The target is the ascorbate-specific PTS system EIIA component from Anaerolineales.

Target sequence: MLSKYLSPQAILLQVPVKDWKEAVEMGGALLVDTGKCEPRYVDAMVRAVQDLGPYMVLAPGLSLAHARPEDGALQVGMSIVSLSTPVDFGSEANDPVQLVISFCGIDHSSHIEMLKSLAEFLVVEENQNLLKSSNSIEEILKAFQ

Starting minibinder: SLIKEFKELKKEFDELVKKFSPEEVKEIIKIYKKFVGEEPDSKEIKSQIQVLKGLIQQLRFLQ

The predicted pose of the binder on its target:
């Protein structure tokens, strides 16, 4: 149940960023500020994109940013950043990205469970569209219930 | 061809999934179906390949 892992303080909507790195760092900072991970987890997310390419861009316009639990995850958590100006992650098929969801799991099992739960939520097109376009944190929180 | 590349990646994915527990496999297969789909689709094939490559890398990180 995703709602217990998302607080209002971990949601930023319609944010202007210059590039994918700024977008990932912003989503990661929300996880740090809400006590879900250490700053090095954010560094690991950025390094993963640099080293492996845009592996977290799983659908047109959508990124699920994450690193390994051992990279500094403290609690299971997630953050949502929607972008006023979409940015390229380098995904030829799925760029530009306008929605960056970041998450962490504290171990192997919670990481896979979080990814699965997010996948189940995001396959519903209305949910994707809501996250991409809403200006209401309350509306976002209600969608995860 | 892109379809051939997809099928080779699918084979790699299937072999990798065998290294996970039965409970984890159930969750991984649900993710695969939702983001990649089970069959190559000429209109979506480039996206399917990219997402499948990403999923493989995520699973390798967990090994």
């Amino acid at each position: 149940m995703l709602s217990k892992y998302l607080s209002p303080q971990a949601i930023l909507l319609q944010v202007p960023v210059k590039d994918w790195k700024e977008a990932v760092e912003m989503g990661g900072a929300l996880l740090v500020d809400t006590g879900k991970c250490e700053p090095r987890y954010v560094d690991a997310m950025v390094r993963a994109v640099q080293d492996l390419g845009p592996y977290m861009v799983l659908a047109p316009g959508l990124s699920l940013a994450h690193a390994r639990p051992e990279d500094g995850a403290l609690q299971v958590g997630m953050s949502i950043v929607s972008l006023s100006t979409p940015v390229d992650f380098g995904s030829e098929a799925n760029d530009p990205v306008q929605l960056v969801i970041s998450f962490c799991g504290i171990d192997h099992s919670s990481h896979i469970e979080m990814l699965k739960s997010l996948a189940e939520f995001l396959v519903v097109e209305e949910n994707q569209n809501l996250l991409k376009s809403s200006n209401s944190i309350e509306e976002i929180l209600k969608a995860f219930q | 061809s892109l379809i051939k590349e997809f099928k080779e990646l699918k084979k790699e994915f299937d072999e990798l999934v065998k290294k996970f527990s039965p409970e984890e496999v159930k969750e991984i297969i649900k993710i695969y179906k939702k983001f990649v789909g089970e069959e190559p689709d000429s209109k979506e094939i480039k996206s399917q390949i990219q997402v499948l490559k990403g999923l493989i890398q995520q699973l390798r990180f967990l090994q």

Every structure and binding outcome here is a computational prediction, and none comes from an experiment.

We begin with arginine in place of the binder's Glu27, a second-helix residue that rests against the target's Lys116, close to the like-charged Glu113. The substitution is predicted to be deleterious, so the starting design remains the incumbent, our best so far. No reliable bound arrangement emerges. Arginine might suit Glu113, but it probably puts an unwelcome positive charge beside Lys116.

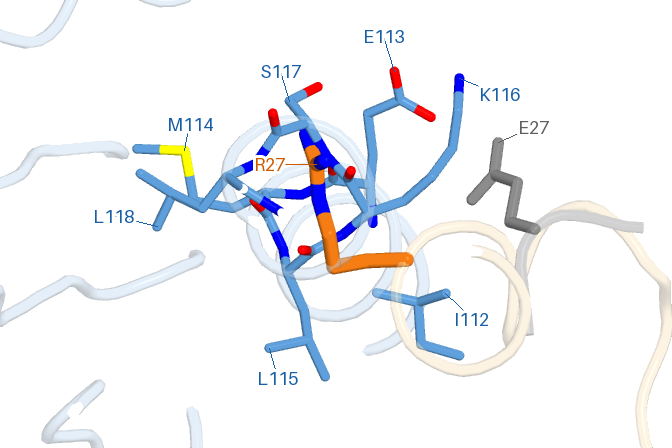
Arginine in place of Glu27, overlaid on the earlier design's pose near Glu113 and Lys116, with the old side chain gray, the new one orange and target residues blue. Each close-up shows one of several predicted models, with close polar atoms joined by dashes; the discussion ignores those that don't recur across predictions.

The next candidate has tyrosine in place of Gln58, which reaches from the binder's third helix to the target's Tyr55 and His66. Predicted affinity is lower. The complex is too uncertain for its contacts to tell us why.

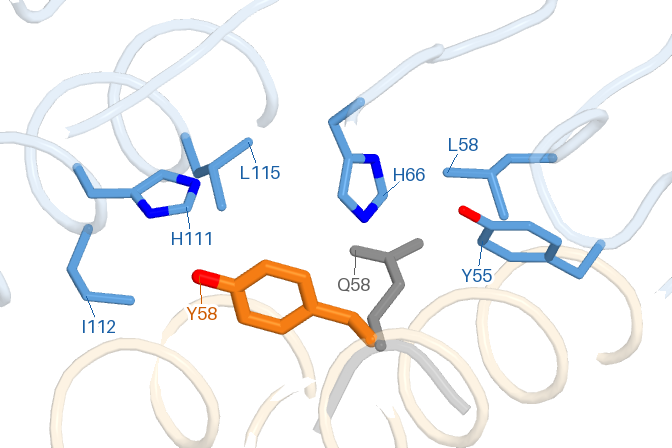
Tyrosine in place of Gln58, with the target's Tyr55, His66 and His111.

Now consider threonine in place of Ile28, a second-helix residue that touches the target's Ile112. This is predicted to be deleterious, and the binder has no dependable placement. A smaller, more polar side chain plausibly makes a poorer partner for isoleucine.

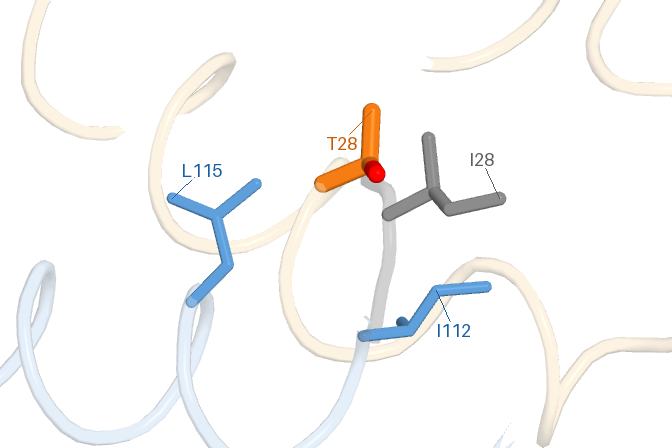
Threonine in place of Ile28, overlaid on the earlier pose beside the target's Ile112 and Leu115.

On the third helix, we try leucine in place of Phe61, whose ring lies against the target's Leu52 and Arg68. The change is predicted to be neutral, and the incumbent stays. Leucine keeps those neighbors and also meets Tyr55, suggesting that an aromatic ring is dispensable here.

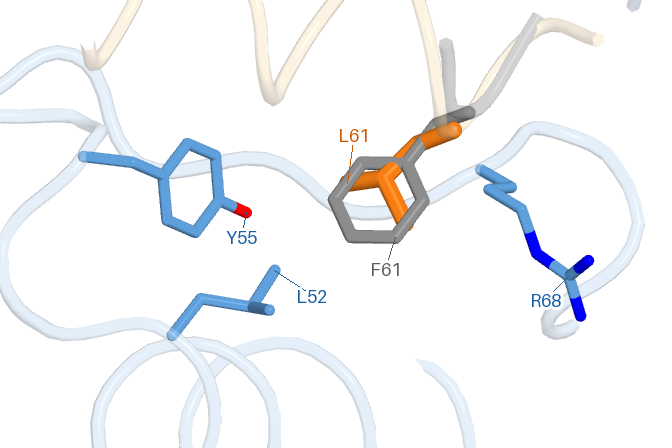
Leucine in place of Phe61, among the target's Leu52, Tyr55 and Arg68.

We return to the binder residue beside the target's Glu113 and Lys116, with phenylalanine in place of Glu27. Predicted affinity is lower, and the binding geometry is unresolved. Like arginine, phenylalanine adds bulk and removes a negative charge, either of which could matter next to Lys116.

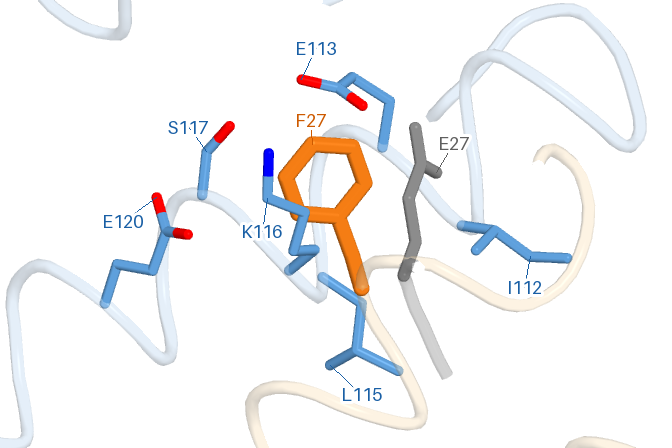
Phenylalanine in place of Glu27, overlaid on the earlier pose near the target's Glu113 and Lys116.

One helical turn along, a candidate carries arginine in place of Ile31, which nestles against the target's Leu115 and Lys116. It is predicted to be deleterious, with no trustworthy complex. A positive charge would presumably be ill suited both to the nonpolar leucine and to the lysine.

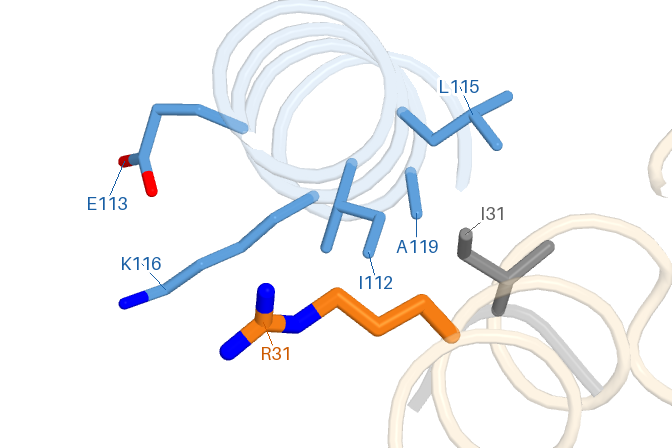
Arginine in place of Ile31, near the target's Leu115 and Lys116.

What about serine in place of Phe20, a binder loop residue that leans on the target's Ile112? Predicted affinity is lower, and the binder's position becomes uncertain. Serine is probably too small and polar to cover the isoleucine as the ring does.

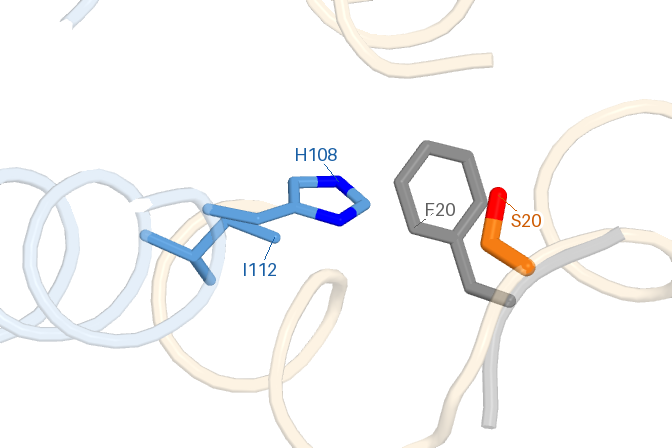
Serine in place of Phe20, overlaid on the earlier pose near the target's His108 and Ile112.

Next comes leucine in place of Lys34, which lies on the second helix against the target's Ala119 and Glu120. The substitution is predicted to be beneficial, and this candidate becomes the incumbent. Leucine keeps those contacts and adds Val123. Although a nearby glutamate might seem to call for lysine, this stretch of target helix apparently prefers nonpolar packing.

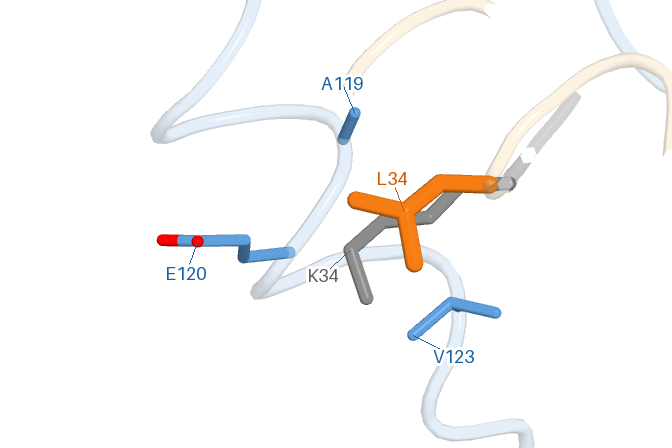
Leucine in place of Lys34, with the target's Ala119, Glu120 and Val123.

With Leu34 on board, we put arginine in place of Leu62. This leucine, at the end of the third helix, makes a backbone hydrogen bond to the target's His108 and fits against His108, His111 and Ile112. Predicted affinity is far lower. No convincing complex forms, perhaps because a long, charged side chain cannot reproduce leucine's fit.

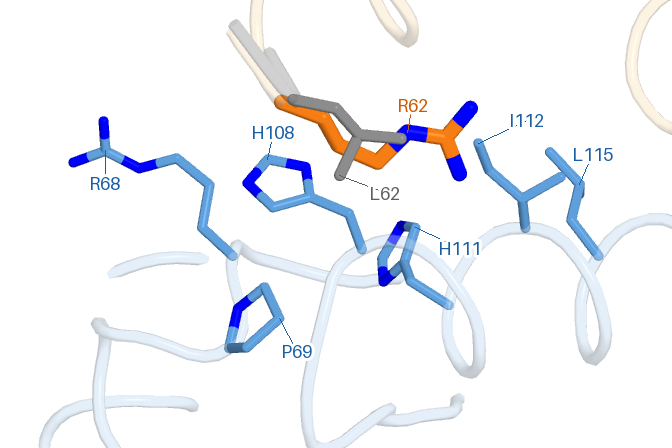
Arginine in place of Leu62, near the target's Arg68, His108, His111 and Ile112.

Another candidate revisits tyrosine in place of Gln58. In the present incumbent, the glutamine touches the target's Tyr55 and His66 and hydrogen-bonds to the latter. This time predicted affinity is far higher, and we have a new incumbent.

The tyrosine still touches Tyr55 and His66, extends to His111, Ile112 and Leu115, and hydrogen-bonds to His111. Elsewhere, the binder's Glu24 gains contact with the target's Ser109, including a hydrogen bond to its backbone, and Phe61 meets His66, while Glu27 leaves Ile112. A broad ring with a polar tip seems well suited to joining the target's loops and helix. Yet the same substitution was deleterious in the starting design, which differs only at position 34. Leu34 may steady an arrangement that tyrosine can exploit, though the contacts do not establish this.

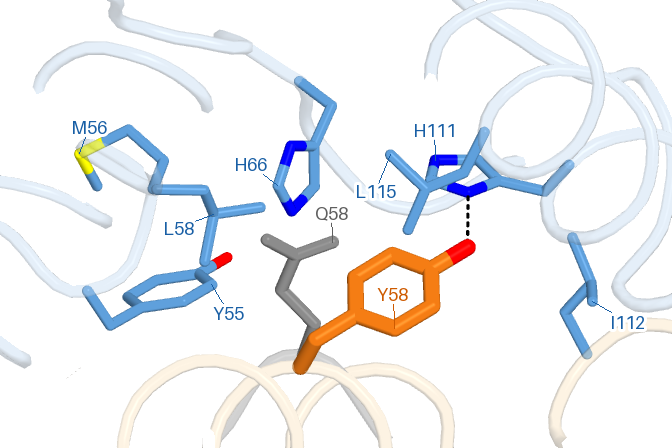
Tyrosine in place of Gln58, among the target's Tyr55, His66, His111, Ile112 and Leu115.

Keeping Leu34 and Tyr58, we try threonine in place of Leu62, which now has its backbone bond to the target's His108 and lies against His111 and Ile112. The change is predicted to be strongly deleterious. Threonine touches only His108, and the binder's Tyr58 loses its hydrogen bond to His111 while meeting the target's Phe103. Taken with arginine, this suggests that leucine's size and nonpolar character matter, possibly also for seating the tyrosine.

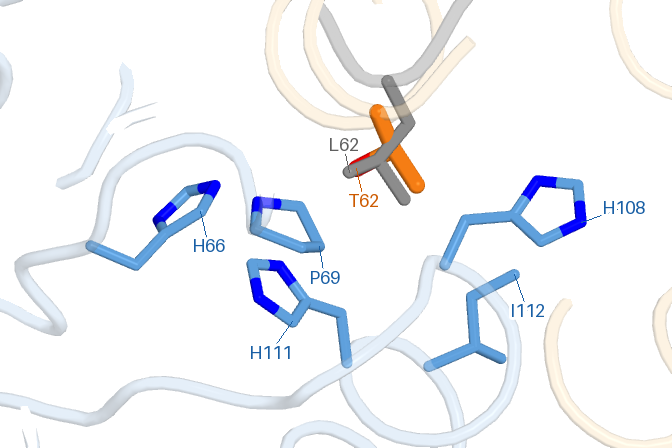
Threonine in place of Leu62, near the target's His108, His111 and Ile112.

On the second helix, we test tryptophan in place of Phe35, which sits against the target's Leu58, Leu64 and Ala119. Predicted affinity is much lower, and the binder cannot be placed with confidence. Both residues are aromatic, so the likely problem is fitting the larger ring system into this nonpolar site.

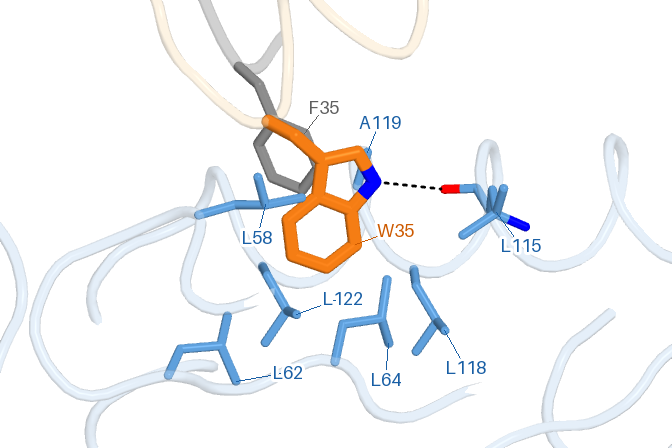
Tryptophan in place of Phe35, among the target's Leu58, Leu64 and Ala119.

Then there is asparagine in place of the binder's Leu55, a third-helix residue that only grazes the target's Leu58. This is predicted to be strongly deleterious, with no reliable docking. So light a contact hardly explains the effect. The leucine may support the binder's own fold, and asparagine is both polar and a poor helix former.

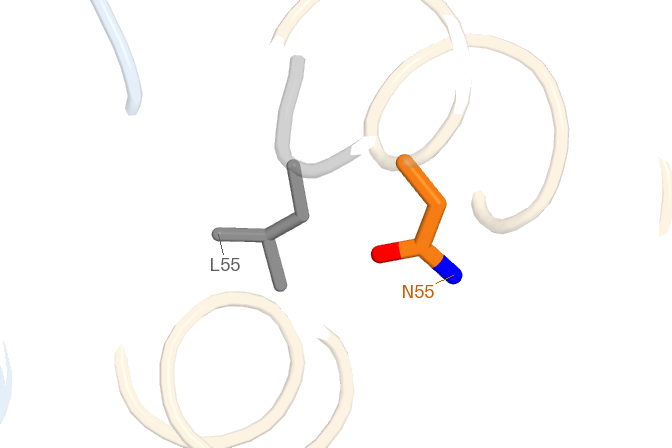
Asparagine in place of the binder's Leu55, with no target residue near enough to be drawn.

Back in the binder's loop, we put methionine in place of Phe20, against the target's Ile112. Predicted affinity is lower. Methionine scarcely reaches Ile112, the binder's Glu24 loses its bond to the Ser109 backbone, and Glu27 no longer rests on Lys116. With serine also unfavorable, the bulk and rigidity of the ring appear useful.

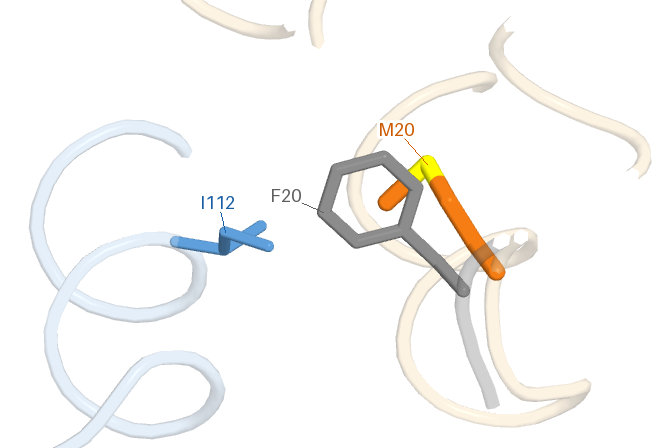
Methionine in place of Phe20, beside the target's Ile112.

The following candidate has aspartate in place of Glu27, which in this incumbent touches the target's Lys116 and forms a salt bridge with it. The substitution is predicted to be beneficial and is carried forward. Aspartate keeps the contact and the bridge, while the binder's Gln50 gains hydrogen bonds to the target's Ser91 and the backbone of Ala93. Unlike arginine and phenylalanine, it preserves the charge. Its shorter reach may let the binder settle differently, but the local contacts do not explain the gain.

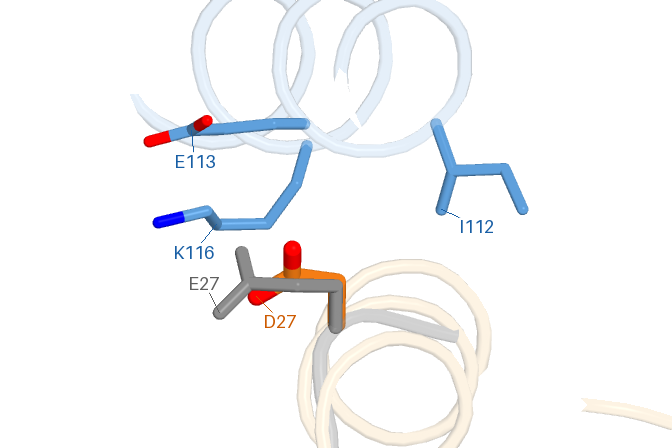
Aspartate in place of Glu27, with the target's Ile112, Glu113 and Lys116.

In the incumbent carrying Asp27, Leu34 and Tyr58, we try glutamate in place of the binder's Leu55, which now sits against the target's Leu58. Predicted affinity is lower. Glutamate makes only glancing contact there. The binder also loses the Asp27 salt bridge to Lys116 and the hydrogen bonds from Gln50 and Tyr58 to the backbones of Ala93 and His111, respectively. As with asparagine, a polar residue here may disturb packing well beyond its own position.

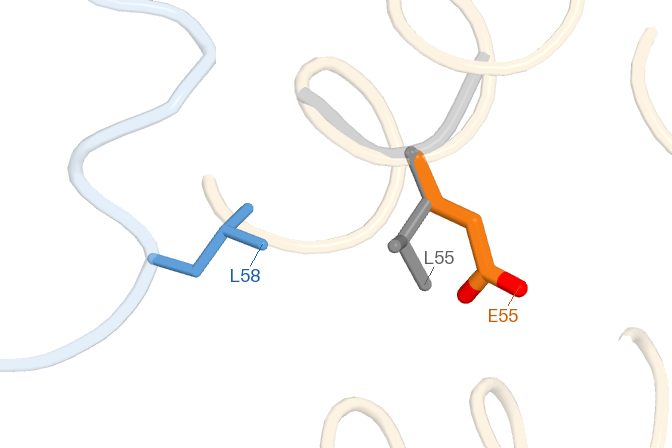
Glutamate in place of the binder's Leu55, beside the target's Leu58.

We turn to arginine in place of Phe61, whose ring now touches the target's Ala48, Leu52, His66, Ala67 and Arg68. The result is predicted to be neutral, so phenylalanine stays. Arginine lies against Leu52 and Tyr55 and hydrogen-bonds to Tyr55, but it comes near the like-charged Arg68, and the binder's Leu62 loses touch with His111. Gains and losses may cancel at a position that also tolerated leucine.

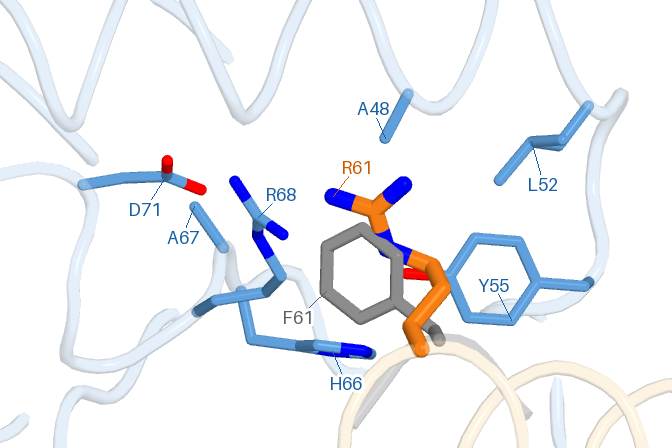
Arginine in place of Phe61, near the target's Leu52, Tyr55 and Arg68.

Now take alanine in place of Gln50, a third-helix residue that touches the target's Ala93 and hydrogen-bonds to its backbone and to Ser91. Predicted affinity is about the same, and the incumbent stands. Alanine forms neither bond and hardly reaches Ala93. Those bonds therefore seem to add little, which makes them a doubtful explanation for the benefit of Asp27.

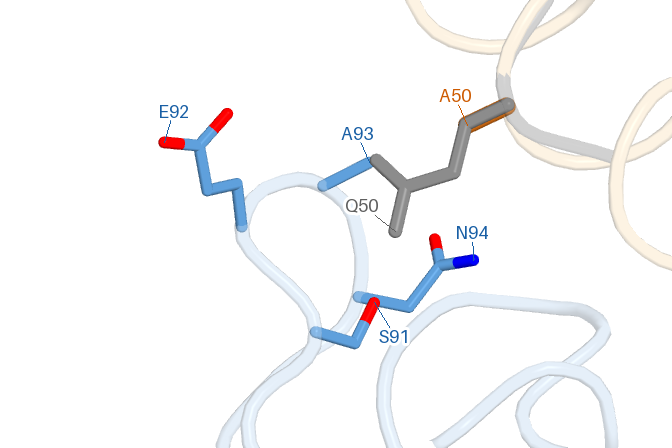
Alanine in place of Gln50, beside the target's Ser91, Glu92, Ala93 and Asn94.

The best design overall thus has aspartate in place of Glu27, leucine in place of Lys34 and tyrosine in place of Gln58. Its interface is modelled with confidence, and its predicted affinity is far higher than that of the starting design.

Final sequence: SLIKEFKELKKEFDELVKKFSPEEVKDIIKIYKLFVGEEPDSKEIKSQIQVLKGLIQYLRFLQ

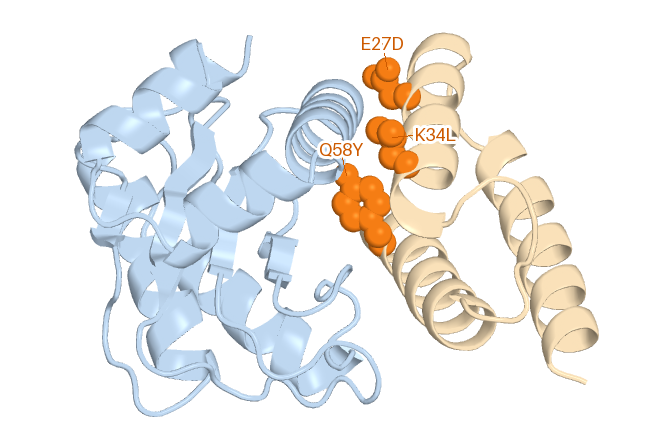
The whole final complex, with the target pale blue, the binder pale orange and the side chains that differ from the start shown as orange spheres.

So what does this target want? The predictions favor nonpolar coverage of its helix from Ile112 to Val123. The binder's Phe20, Ile28 and Leu62 gather around Ile112, Ile31 covers Leu115, and Leu34 reaches Ala119 and Val123. Phe35 and Leu55 extend that surface to the target's Leu58. With Leu34 present, tyrosine is favored at binder position 58, where it spans the target's Tyr55, His66 and Leu115 and hydrogen-bonds to His111. Opposite the target's Lys116, the preference at position 27 is for a short, acidic side chain.

The predictions disfavor polar or charged replacements at binder positions 28, 31, 55 and 62, serine or methionine at 20, arginine or phenylalanine at 27, and a ring as large as tryptophan's at 35. Positions 50 and 61 look more forgiving, despite their contacts. And as Tyr58 shows, a substitution disfavored in one design can be favored once another part of the interface has changed.